Interviewer: The target is an HTH arsR-type domain-containing protein: MDERQDWMETEEELAGVFQALSDPLRLRFLELLPKEKIREPISVCDLAKRLGVSQPNASHHLKILRSAGLIRCHKQGGCSYYQVDSDQVNTAMRHMEARLETV

The starting design is a 92-residue minibinder: MKKLSKEELEEAKKIVKEIIRQAEKVAKEKGVEDFDAEKLEKEVDGASNEEDAKKILRAILQYVRKHELLDAALLHLFSQAYLILIGKRSES

Where do they meet?

Designer: Binder helix 3 follows the target helix bearing M93, E97 and L100, while helix 4 reaches target F18, L21 and L27. All structures and binding outcomes here are computed predictions, not measurements.

Interviewer: If the binder carries K54Q, L75F and L83Y, does predicted binding strengthen?

Designer: No, it weakens. In helix 4, F75 reaches more hydrophobic target residues, but Y83 loses target A15 and Q19, keeping only F18. The binder shifts, suggesting the larger rings fit awkwardly.

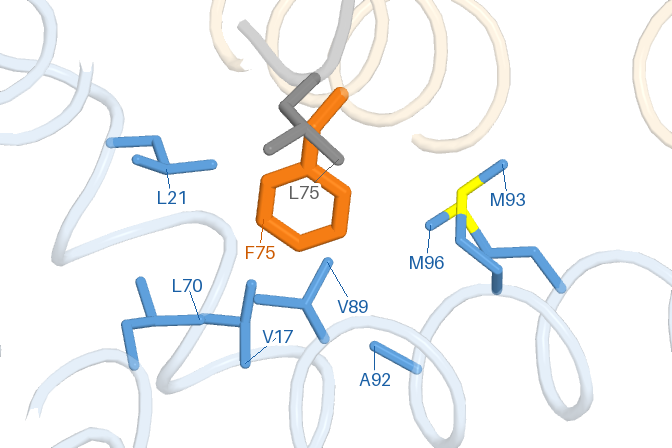
L75F, with the old side chain gray and the new orange, near target L21, V89 and M93 in blue. Each close-up shows one of several predicted models, with close polar atoms joined by dashes; a bond that most other predictions lack is treated as absent in the text.

Interviewer: Any predicted binding penalty from K54Q, R58L and H76Y?

Designer: None; it's a bonus, and this candidate becomes the running best. In helix 3, Q54 gains a hydrogen bond to the target's L100 backbone, while L58 keeps its packing without the salt bridge to target E101. Y76 still covers target S22 to P24 and L27, but loses a hydrogen bond to L21. No edit can take sole credit.

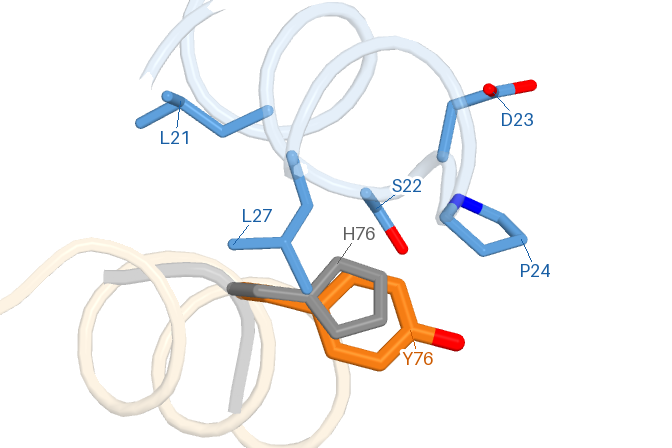
H76Y beside target L21, S22, D23, P24 and L27.

Interviewer: Classify adding A73R and I86V: affinity-enhancing, affinity-reducing or neutral?

Designer: Affinity-enhancing, as modelled, so both join the running best. These helix 4 positions only graze the target before and after. The benefit may be indirect: binder loop residue K88 gains a salt bridge to target E12, packing against A15 and a backbone hydrogen bond to Q19.

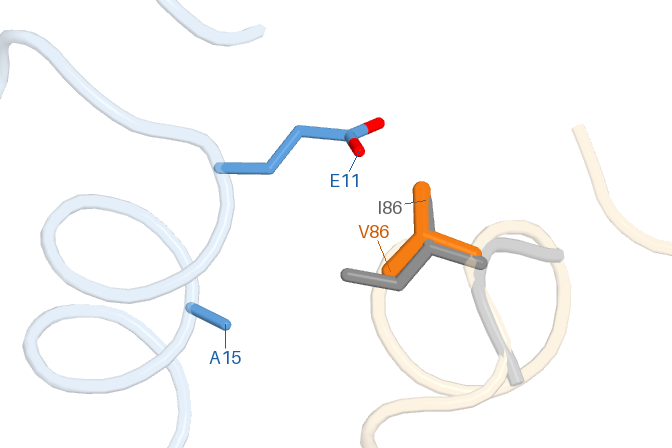
I86V with target E11 and A15.

Interviewer: How does binding shift, if at all, with E41I and L75F?

Designer: Downward, in the prediction. Binder position 41, in helix 2, makes no lasting target contact either way. F75 adds target F18, L21, L70 and A92 to leucine's V89 and M93, so more contact need not mean a better fit.

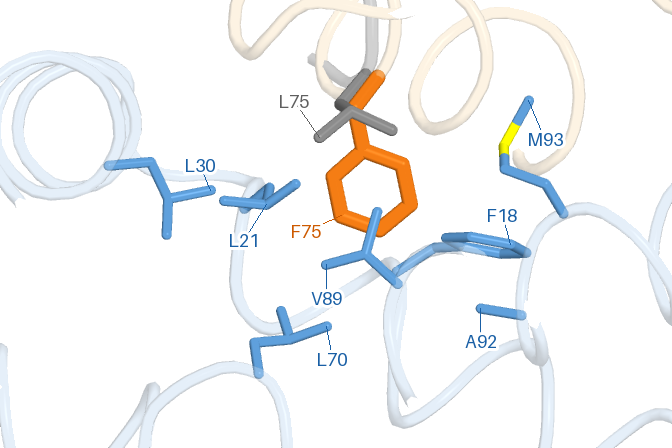
L75F among target F18, L21, V89 and M93.

Interviewer: Is the L75F, L83Y and G87I candidate stronger or weaker than the running best?

Designer: Much weaker, by prediction. F75 again reaches further, Y83 gives up target A15 and Q19, and loop residue I87 merely brushes target E11. Binder Q54 also loses its hydrogen bonds to the target backbone at L100 and T102.

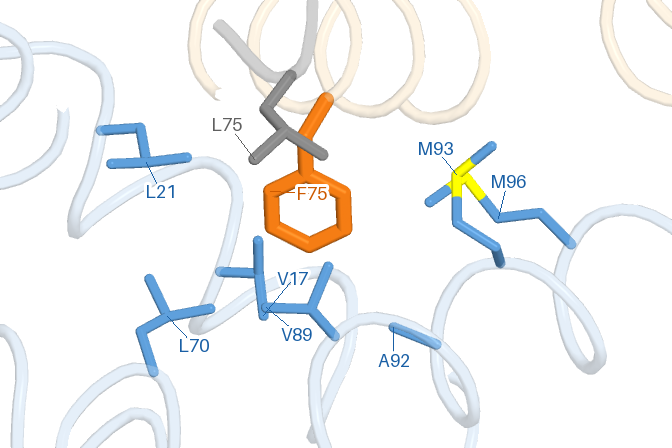
L75F with target V17, L21, M93 and M96.

Interviewer: Do M1V and L83A make this a weaker binder?

Designer: Yes, a weaker one is predicted. The binder's first residue lets go of target L100, and A83 touches only target F18 as the binder shifts. Alanine is probably too short to cover A15 and Q19 too.

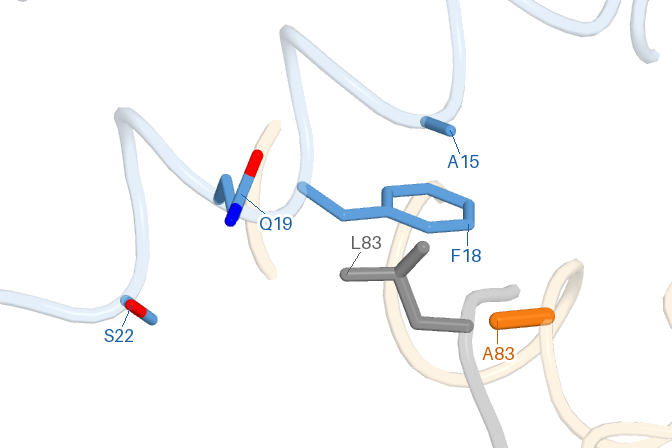
L83A facing target A15, F18 and Q19.

Interviewer: With L61E and F78I, would binding get stronger?

Designer: No, it is expected to weaken greatly. I78 in helix 4 retains target M93 and M96. E61 in helix 3 replaces a hydrophobic side chain with a negative one beside target E97, which plausibly repels it.

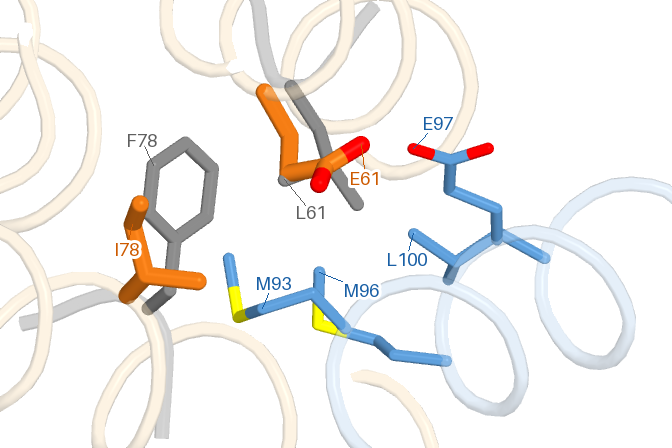
L61E and F78I near target M93, M96 and E97.

Interviewer: Any penalty from M1S, L61I and Q62K?

Designer: Yes, a predicted penalty. S1 loses target L100, and I61 contacts target M93 instead of M96 and E97. Its neighbour K62 trades hydrogen bonds with target E97 and E101 for a salt bridge to E101, apparently without making up the losses.

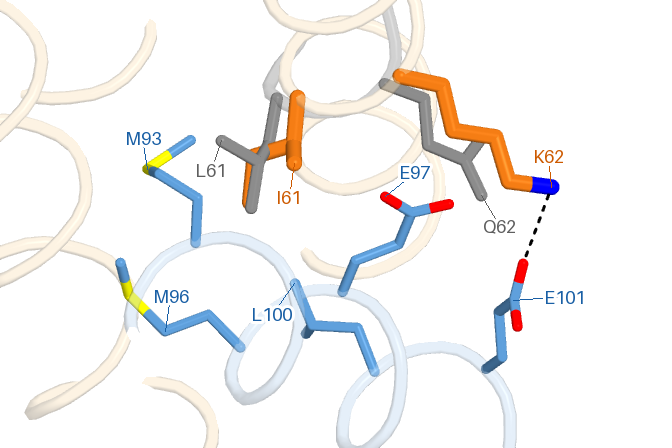
L61I and Q62K alongside target M93, E97 and E101.

Interviewer: How would you classify L61I with L75F?

Designer: Affinity-reducing, as computed. I61 exchanges target M96 for M93, while F75 extends to target V17 and L21. Both remain hydrophobic, which suggests that shape matters here too.

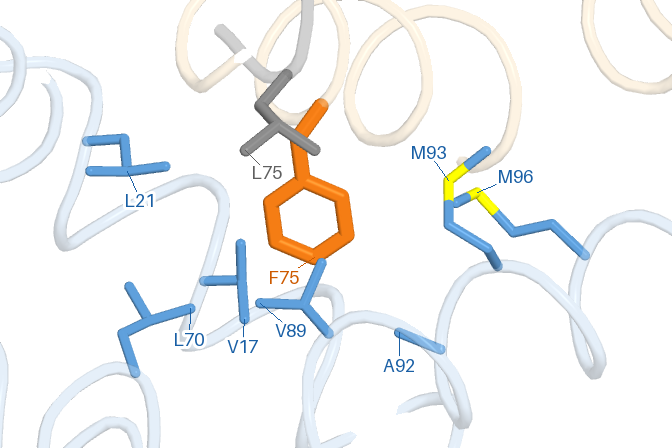
L75F among target V17, L21, V89 and M93.

Interviewer: Does predicted binding shift with A72V, R73M and L83F?

Designer: It shifts sharply downward. Along helix 4, V72 keeps target L30 but swaps E31 for V84, and M73 stays peripheral. F83 gains target L14 and loses Q19. The binder repositions, perhaps to accommodate the added bulk.

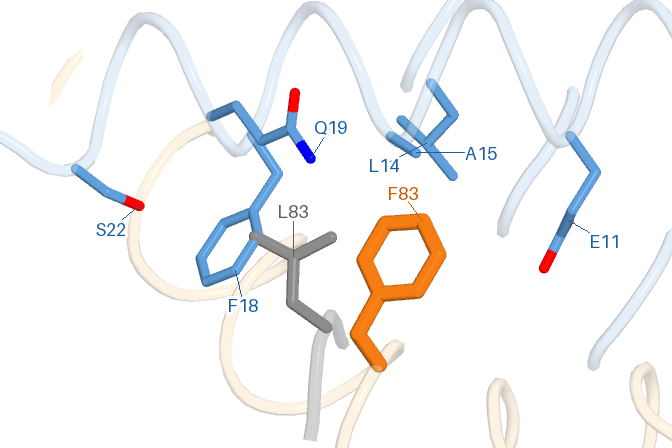
L83F beside target L14, A15, F18 and Q19.

Interviewer: Which describes L57N, K88R and E91R: stronger or weaker?

Designer: Far weaker, in the model. Polar N57 in helix 3 scarcely reaches target L100, which leucine packs against. R88 keeps lysine's charge yet loses target E12, A15 and Q19, so charge alone seems insufficient. Binder loop position 91 stays off the interface.

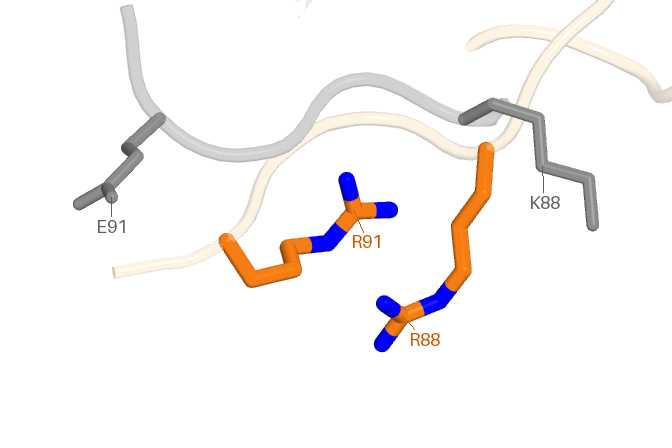
K88R and E91R, with the old binder overlaid on the new pose and no target residue close enough to draw.

Interviewer: I wonder whether I19A and L75F weaken the binder.

Designer: Yes, they are predicted to. Binder position 19, in helix 1, has no stable target contact, though alanine could affect the fold. F75 again broadens its packing, while binder Q54 loses its hydrogen bonds to the target backbone.

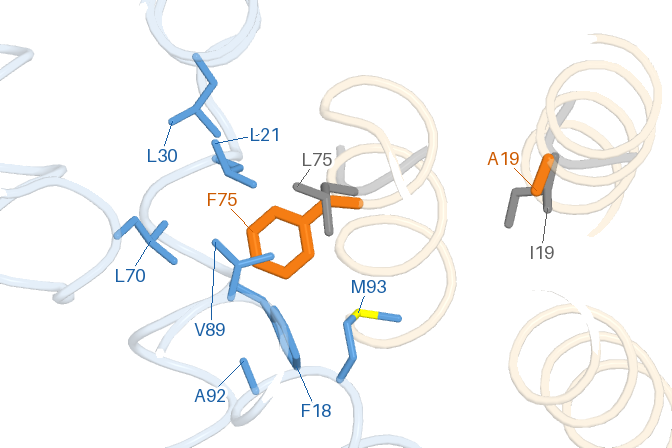
L75F and I19A, with target F18, L21, V89 and M93.

Interviewer: If the binder carries L83N and V86T, does binding strengthen?

Designer: No, predicted binding falls steeply. N83 loses target A15 and Q19 and only skims F18. As the binder moves, position 86 brushes target R99 and L100 instead of E11. A polar amide probably substitutes poorly for leucine on the F18 patch.

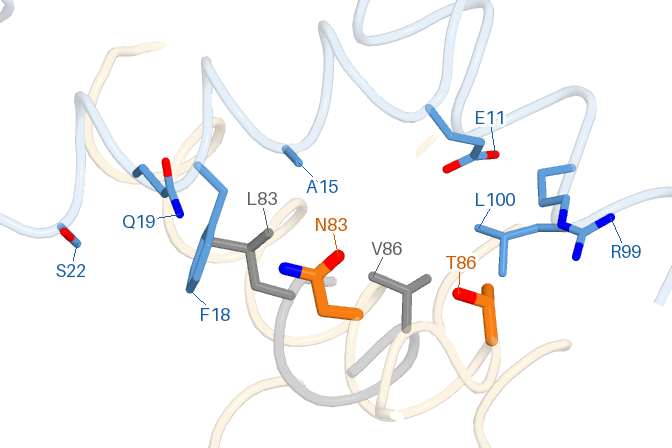
L83N and V86T with target A15, F18, R99 and L100.

Interviewer: Any binding cost from L70E and L75K?

Designer: Yes, a computed cost. Binder loop residue 70 leaves target M93 and hardly reaches N90. K75 still lies against target V89 and M93, but a charge is probably unwelcome on that nonpolar surface.

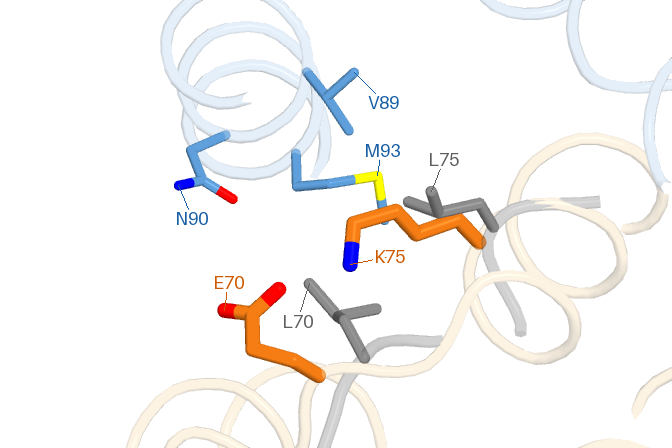
L75K and L70E near target V89, N90 and M93.

Interviewer: Classify L57Q, S79D and K88E for affinity.

Designer: Strongly affinity-reducing, by prediction. Q57 retains target L100. In helix 4, D79 leaves target L21 and S22 for M96 and a salt bridge with R99, and the binder shifts. E88 loses all of lysine's contacts, plausibly because it now shares target E12's charge.

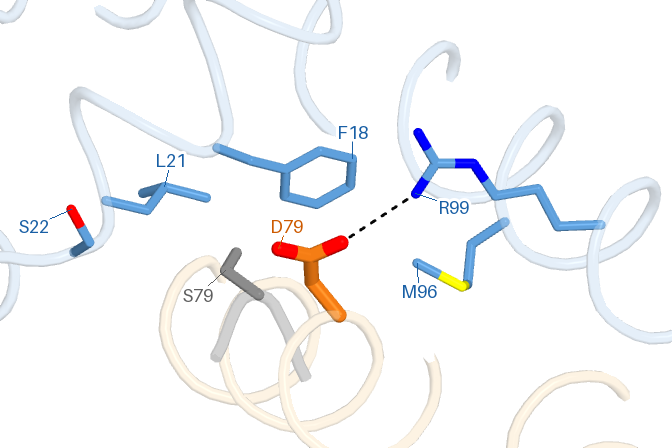
S79D with target F18, L21, S22, M96 and R99.

Interviewer: Which way, if any, does binding move with R65Q and S79D?

Designer: Downward, as modelled. In helix 3, Q65 replaces the salt bridge to target E97 with a hydrogen bond. D79 again pairs with target R99 in a displaced binder, suggesting that this pairing disturbs the wider fit.

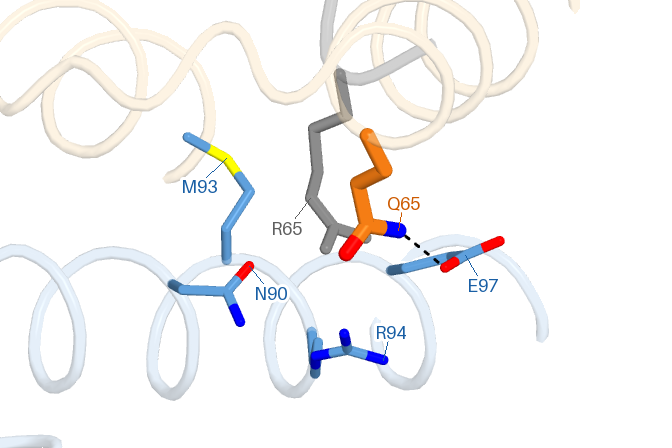
R65Q beside target M93, R94 and E97.

Interviewer: Stronger or weaker with Q54E, L57D and L83F?

Designer: Weaker, the prediction says. E54 loses the hydrogen bonds to target L100 and T102, perhaps because glutamate cannot donate them. Charged D57 has little contact left with target L100, and F83 again exchanges target Q19 for L14.

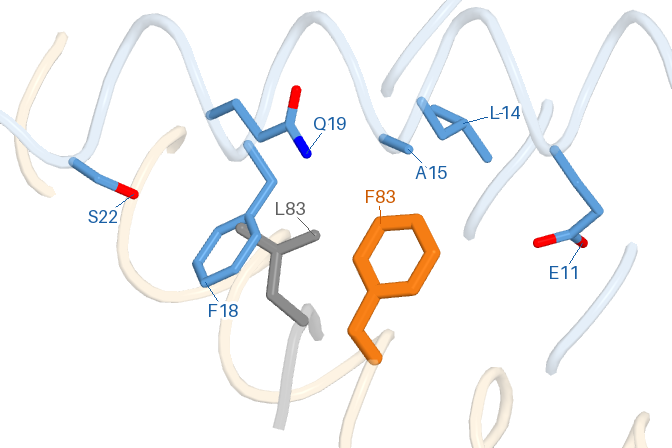
L83F near target L14, A15, F18 and Q19.

Interviewer: Might L61V and S79W make a weaker binder?

Designer: Yes, a much weaker one is expected. V61 swaps target M96 for M93. W79 keeps target F18 but leaves L21 and S22 for L14 and M96. The binder shifts, probably because tryptophan needs far more room than serine.

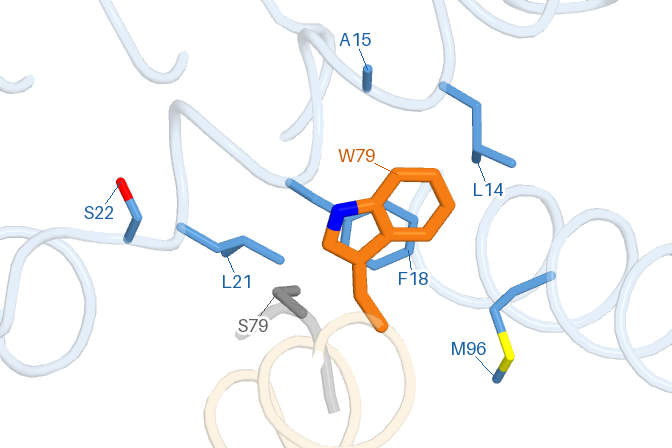
S79W among target L14, F18, L21 and M96.

Interviewer: Which candidate is best overall?

Designer: The one carrying K54Q, R58L, A73R, H76Y and I86V, with a confidently modelled interface and better predicted binding than the start: MKKLSKEELEEAKKIVKEIIRQAEKVAKEKGVEDFDAEKLEKEVDGASNEEDAQKILLAILQYVRKHELLDARLLYLFSQAYLILVGKRSES

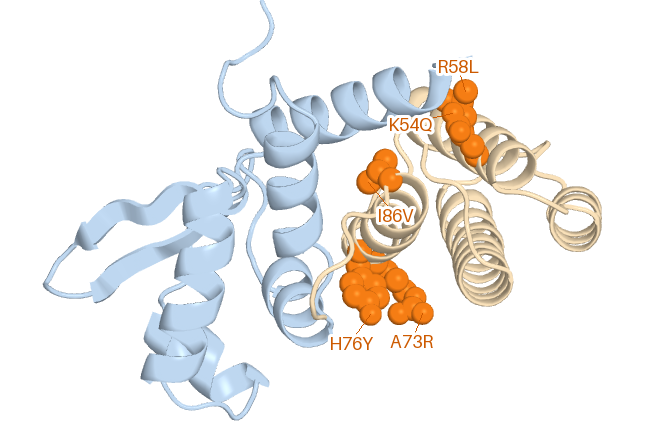
The final complex, with the target pale blue, the binder pale orange and side chains changed from the start as orange spheres.

Interviewer: What does this target want from a binder?

Designer: The predictions favor moderately sized hydrophobic side chains: binder L57 and L58 against target L100, L61 against M96, L70 and L75 against M93, and L83 across A15, F18 and Q19. Binder rings Y76, F78 and Y82 lie against target P24, M93 and F18 respectively, with small S79 between them.

Around that core, they favor binder Q54 hydrogen bonding to the target backbone, Q62 and R65 partnering target E97, and K88 pairing with target E12. They disfavor candidates with phenylalanine at binder position 75, replacements for leucine at 57, 61 or 83, bulk or negative charge at 79, or new charges in the hydrophobic patch. Because the edits come in groups, each positional preference remains an inference.